Nanobody substitutions at an acidic surface of a histidine kinase

The surface covered by this nanobody, on a histidine kinase from Alphaproteobacteria, ran from a beta strand across a short acidic helix and its following loop to a patch of aromatic side chains.

The target sequence, possibly a single domain of the protein: MYVTVHIVEDDFGVSDALSILVEGMGHEAVVYPDAESFFEGEPPVSGDLVIVDLGLPGVSGAQVVRWLGEFRDPPKVIVISGQPGNRLREMLSGINPFAFLRKPLSEEELAPYL

The starting nanobody: QWQLVESGGGLVQAGGSLRLSCTASGRISSRGGFGWYRQTAGNEREWVAFIDSRGNTLYADSVKGRFTISRDNAKNTVYLQMNSLKPEDTAVYYCARGEYSRSRRSVKRYWGQGTPVTVSS

Predicted structure:
Amino acid sequence: MYVTVHIVEDDFGVSDALSILVEGMGHEAVVYPDAESFFEGEPPVSGDLVIVDLGLPGVSGAQVVRWLGEFRDPPKVIVISGQPGNRLREMLSGINPFAFLRKPLSEEELAPYL
Amino acid sequence: QWQLVESGGGLVQAGGSLRLSCTASGRISSRGGFGWYRQTAGNEREWVAFIDSRGNTLYADSVKGRFTISRDNAKNTVYLQMNSLKPEDTAVYYCARGEYSRSRRSVKRYWGQGTPVTVSS
């Protein structure tokens, strides 16, 4: 099944690696360097996947997750972070993502969601 | 092809109001969102407000409760109603829209030319 994967990530190395991984799995990747670019584009549809870094500059990744959760038929949302595990509980406070994955991601970790 | 044109800026006293408009000329998708930004000399543009294609809005803390963003899809126009203006709101105001760039494999932001707003004390 063909899926559009929206990647909201300010680190070019991470977003490039993720886009290569997603496209290698047979899906389309769209990269957004910040939340602002994501909000200004066409919003995702319910069959899409959104991968969002919690550590975005400006508008936070948590705010992206909250906004998507207000959709009538929201896409699946995976949050990603490179932060140590002891800060994860605070970073995830008040949001309910479909999954959380630590950077760097592998095909094996991502495949169950595609 | 399309472009964004801002209007409605000018000189206003503190406490006053202005309504900015941003019209997209040409063919433009109704599914995209719009953002308003502002910039003072020597500084980076700062985000002010967003509106998505469904009418959901977000505001920067500095303008929340004073500014209202809205859109009229039939006119391809987005508005920024600015009330209770303060001298620190003085800036050139820009609207922006994202569009997918196949060559970059990412969303590229496009800007209008800007409309200056001056708030005198």

Residues were numbered sequentially along each chain, without an antibody scheme. Nothing was measured: the structures were predicted, and each outcome came from comparing the computed interfaces.

At the start, the binder's CDR3 lay along target V30 to Y32, its CDR2 covered target F39 and W67, and its CDR1 reached target E42. Binder G33, Y37, G98 and R109 met target E40. Each step altered the reference, the best design up to that point, and was compared with it. All substitutions were in the binder.

1. L58I/Y100G was predicted to be neutral. In CDR2, I58 kept leucine's contact with target F39 and added W67. In CDR3, G100 only grazed target V30, where the tyrosine had rested. Backbone hydrogen bonds to target V31 disappeared, while binder R102 gained a salt bridge to target E28. Gains and losses may have cancelled, and the reference stayed.

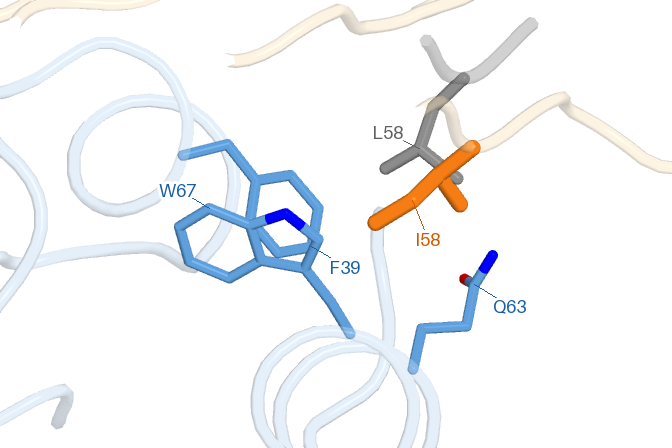
L58I beside target F39, Q63 and W67, with the old side chain gray, the new one orange and target residues blue. The close-ups each come from a single predicted structure, whose polar contacts are dashed; only those that persist from model to model count as bonds in the text.

2. With G33H/F50S, the nanobody was expected to be a weaker binder. G33 in CDR1 had shared a backbone hydrogen bond with target E40, and F50 in CDR2 had covered target E36, F39 and E40. The variant could not be placed reliably, so crowding by histidine and loss of the ring both remained possible causes.

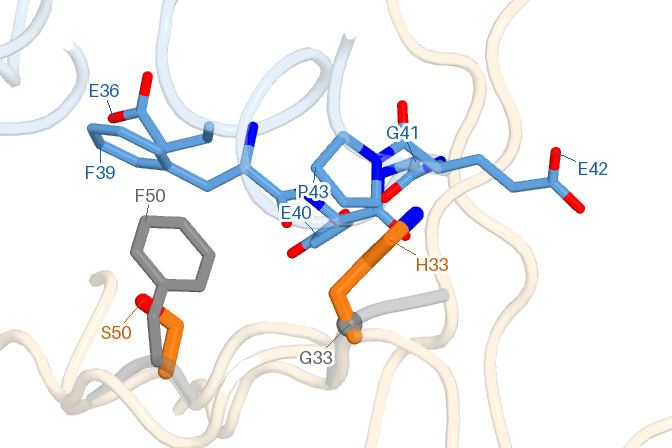
G33H/F50S, overlaid on the earlier pose, near target E36, F39 and E40.

3. I28V/S106T left predicted binding essentially unchanged and was not kept. Position 28 in CDR1 had no consistent target contact with either side chain. In CDR3, threonine lost serine's contact with target V31, and binder V107 lost its backbone bond there, while binder R102 paired with target E28.

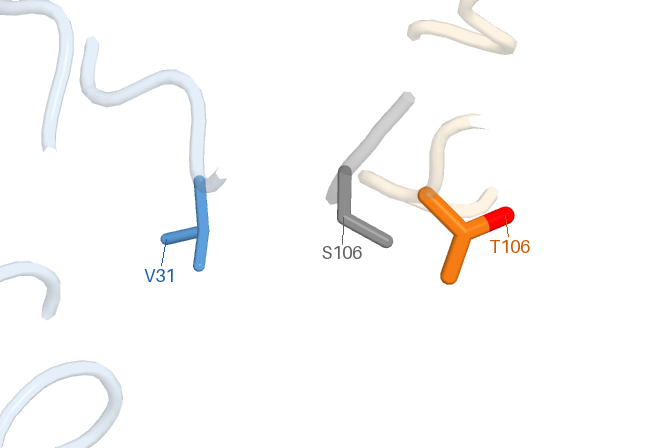
S106T next to target V31.

4. R97Y, at the base of CDR3, was predicted to be deleterious. The arginine had only brushed target E40, and the variant had no dependable placement, so the contacts did not explain the result.

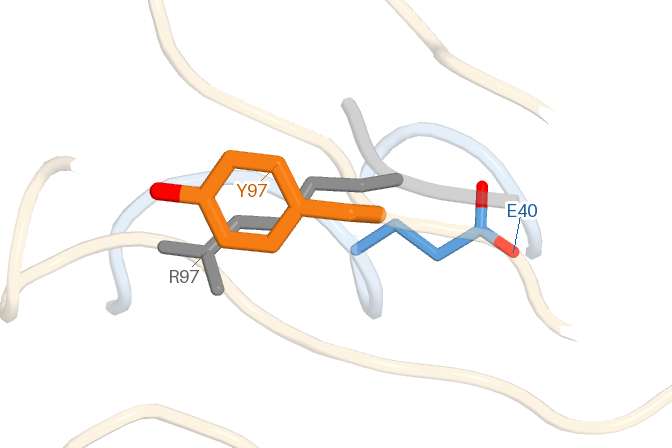
R97Y near target E40.

5. L58Y/A96G was expected to give a weaker binder. L58 had rested on target F39, while A96 in CDR3 had scarcely reached target E40. The new arrangement was uncertain. Tyrosine may have been too bulky, or glycine may have loosened the base of the loop.

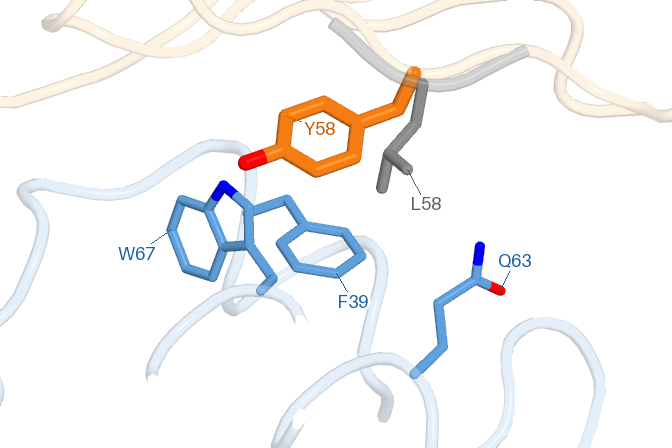
L58Y, overlaid on the earlier pose, with target F39, Q63 and W67.

6. G35Y/S53F was predicted to be strongly deleterious. G35 in CDR1 had lightly touched target E40, as S53 in CDR2 had target P43. No reliable complex emerged, perhaps because one or both small residues occupied spaces too tight for an aromatic ring.

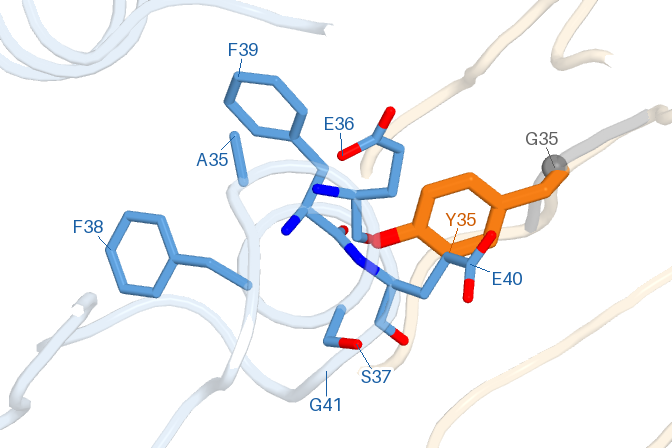
G35Y, overlaid on the earlier pose, against target A35 through G41.

7. G33T alone was expected to make a much weaker binder. Glycine had brought the CDR1 backbone within hydrogen-bonding distance of the backbone of target E40, and the variant could not be positioned with confidence. A side chain here probably obstructed that close approach, which also fitted the histidine result in step 2.

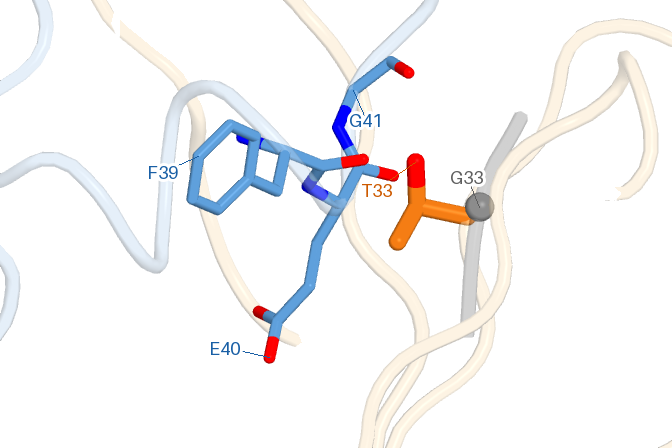
G33T, overlaid on the earlier pose, beside target F39, E40 and G41.

8. For R105F in CDR3, the prediction was neutral. Arginine had formed a salt bridge with target E23 and a backbone bond with target V31, whereas phenylalanine simply leaned on V31. Binder R102 picked up a salt bridge to target E28, possibly in compensation. The starting design remained the reference.

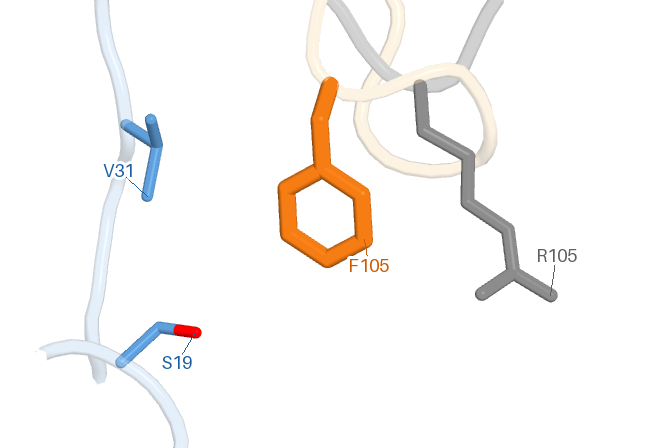
R105F with target S19 and V31, the old binder overlaid on the new pose.

9. S103A/R109Q, both in CDR3, was predicted to be deleterious. S103 had made no lasting contact, but R109 had formed salt bridges with target D34 and E40 and a hydrogen bond with target S37. The variant's placement was unresolved. Loss of the positive charge seemed the likelier cause, although the pair did not isolate it.

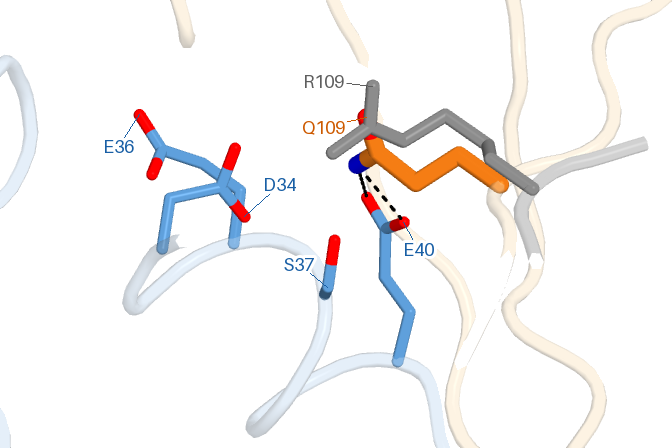
R109Q among target D34, E36, S37 and E40.

10. Y100M was predicted to be beneficial and became the reference. Methionine lay against target V30, as tyrosine had. Binder V107 gained contact with target G41 but lost its backbone bond to target V31, and binder R109 exchanged its hydrogen bond to target S37 for a packing contact. A flexible nonpolar chain may have let CDR3 settle better, though the contacts gave no clear explanation.

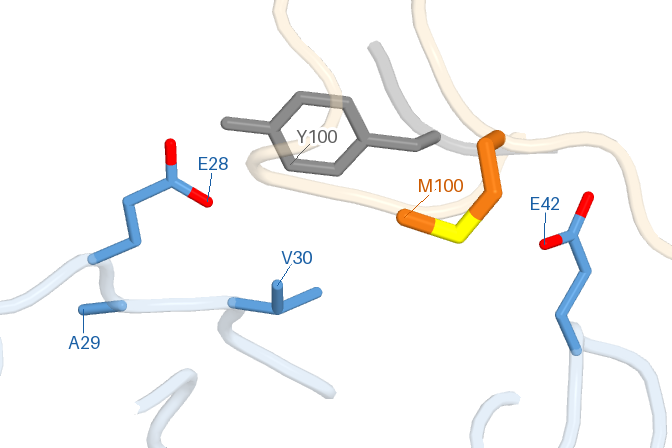
Y100M near target E28, A29, V30 and E42.

11. The CDR2 pair F50I/D52N was expected to yield a stronger binder, and both substitutions were carried forward. Isoleucine covered target E36, F39 and E40, as the ring had. The binder shifted, and position 52 left target W67 to lie against F39 and E40, hydrogen bonding to the F39 backbone. Binder Y37 lost its hydrogen bond to target E40. Removing a negative charge near an acidic surface plausibly helped, but neither substitution was made alone.

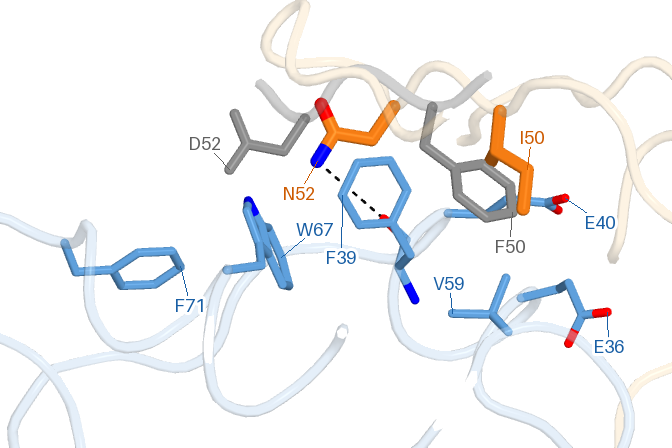
F50I/D52N with target E36, F39, E40 and W67.

12. L58M was predicted to be neutral, so leucine stayed. Methionine retained target F39 and extended to Q63 and W67. As with isoleucine in step 1, touching more of this patch brought no evident advantage.

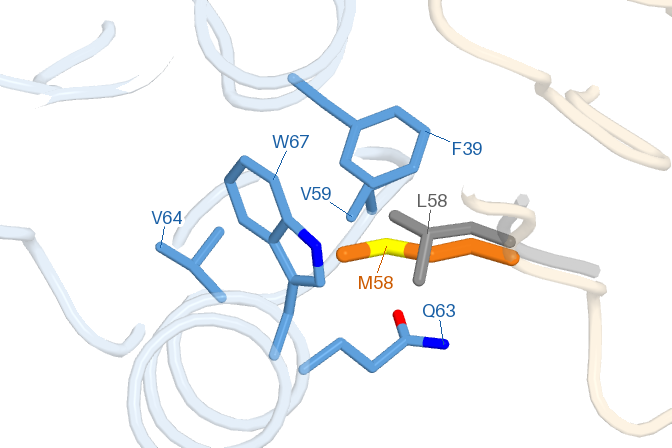
L58M beside target F39, Q63 and W67.

13. A weaker binder was expected from N52K. Lysine lay against target F39 and W67 without asparagine's hydrogen bond to the F39 backbone. The nanobody shifted, separating its R54 from target P43 and its N56 from target F39. Positive charge was apparently not enough here, perhaps because the longer chain fitted poorly.

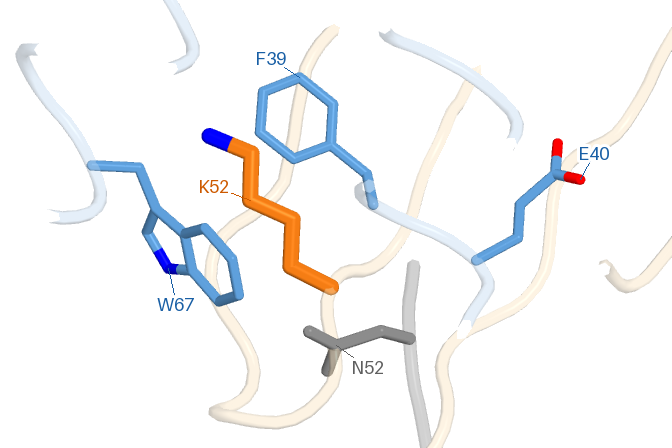
N52K near target F39, E40 and W67.

14. R109H was predicted to be deleterious. Histidine still reached target D34 and E40, but hydrogen bonds replaced the salt bridges, and binder N52 lost its hold on target F39 and E40. Being mostly uncharged, histidine probably complemented these carboxylates less well than arginine.

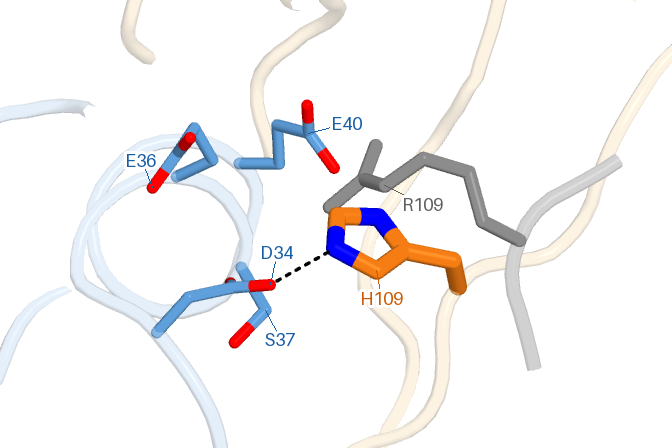
R109H among target D34, E36, S37 and E40.

15. The R31N/R54N variant was expected to be a weaker binder. Position 31 in CDR1 still touched target E42, and position 54 in CDR2 still touched target P43. Elsewhere, hydrogen bonds from binder N52, G98 and R105 were lost. Reduced positive charge may have weakened attraction to the acidic surface, though neither arginine could be singled out.

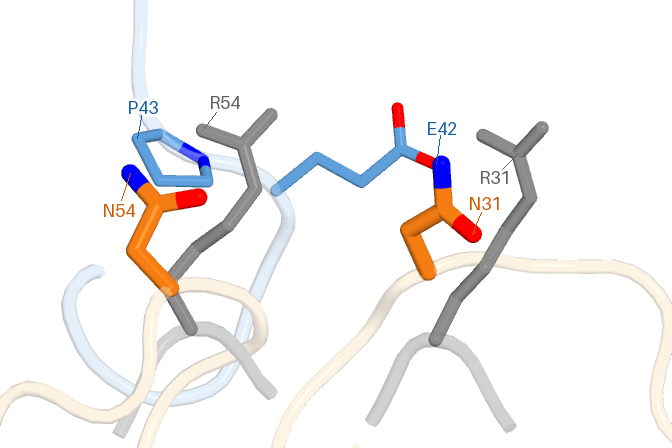
R31N/R54N beside target E42 and P43.

16. R109N was predicted to be strongly deleterious. In place of salt bridges to target D34 and E40, asparagine offered only a hydrogen bond to D34. It lacked both arginine's charge and its reach, which could explain a larger penalty than with histidine.

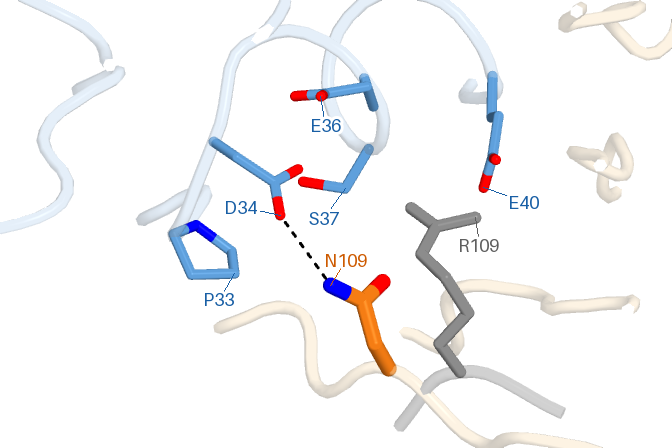
R109N with target D34, S37 and E40.

17. F34Y/I50F was predicted to be beneficial and became the reference. The restored F50 kept target E36, F39 and E40 and also reached V59, while position 34 in CDR1 only skimmed target E40 before and after. Binder Y37 regained its hydrogen bond to target E40, and binder N52 traded target F39 for P43, so its bond to the F39 backbone appeared dispensable. Fuller packing by the ring may have helped, but an indirect effect of Y34 could not be excluded.

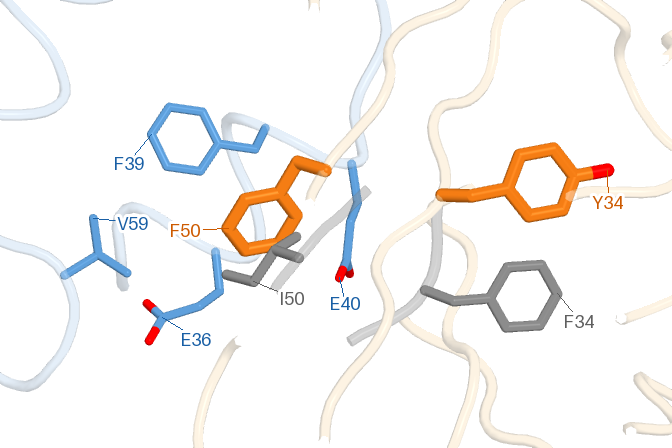
F34Y/I50F near target E36, F39, E40 and V59.

18. With N52D/R109Q, a much weaker binder was expected. Aspartate kept target W67 but lost P43. Glutamine hydrogen bonded to target E40, without arginine's salt bridges to D34 and E40, and binder T57 lost its backbone bond to target W67. Both substitutions made the binder more negative, which probably suited this acidic site poorly.

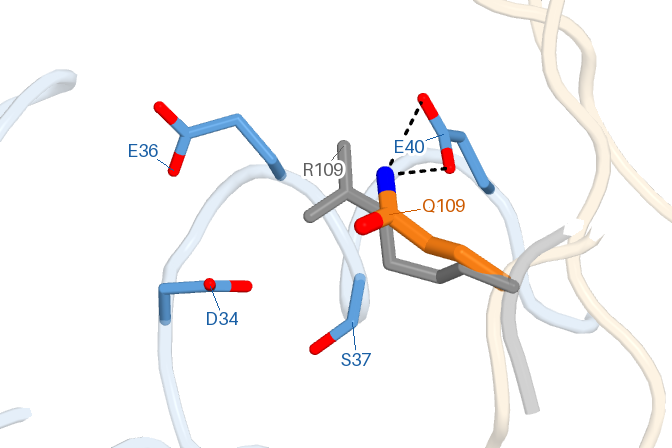
R109Q beside target D34, E36, S37 and E40.

19. R31K/R109Q was predicted to be deleterious. Lysine stayed against target E42 but, despite its charge, lost the salt bridge. Glutamine again hydrogen bonded to target E40 and gave up D34. Either loss could have contributed, and the result agreed with the other replacements of binder R109.

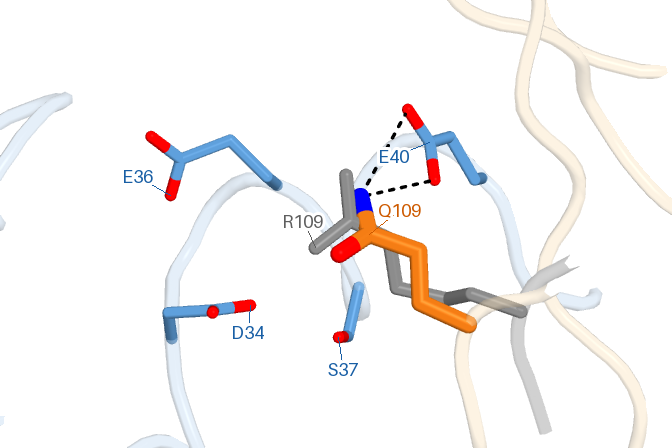
R109Q with target D34 and E40 and their neighbors E36 and S37.

The best design overall came from step 17. It carried F34Y/D52N/Y100M, with position 50 back at phenylalanine. Its interface was modelled with confidence, and it was expected to be a much stronger binder than the starting nanobody.

The final sequence: QWQLVESGGGLVQAGGSLRLSCTASGRISSRGGYGWYRQTAGNEREWVAFINSRGNTLYADSVKGRFTISRDNAKNTVYLQMNSLKPEDTAVYYCARGEMSRSRRSVKRYWGQGTPVTVSS

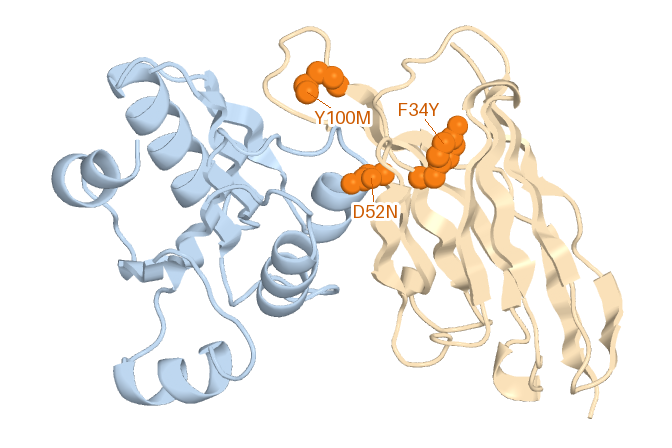
The final complex, with the target pale blue, the binder pale orange and the side chains of F34Y/D52N/Y100M as orange spheres.

Taken together, the predictions favored a binder organized around target E40, held by the backbones of binder G33 and G98 and the side chains of Y37 and R109. The clearest preferences were glycine at binder position 33, apparently for close approach, and arginine at 109, with the length and charge to bridge target D34 and E40. Binder R31 added a salt bridge to target E42.

Around that polar center, the favored binder had a hydrophobic side chain at 50, phenylalanine in the best design, and an aliphatic one at 58, both over target F39. Small, neutral asparagine suited position 52. Methionine was preferred to tyrosine at 100, where it finally rested against target E42, while positions 28, 105 and 106 tolerated the changes tried. The predictions argued against a side chain at 33, lysine at 52 and replacement of R109. On the less certain evidence of paired substitutions, they also discouraged aromatic rings at 35 and 53 and removal of the arginines at 31 and 54.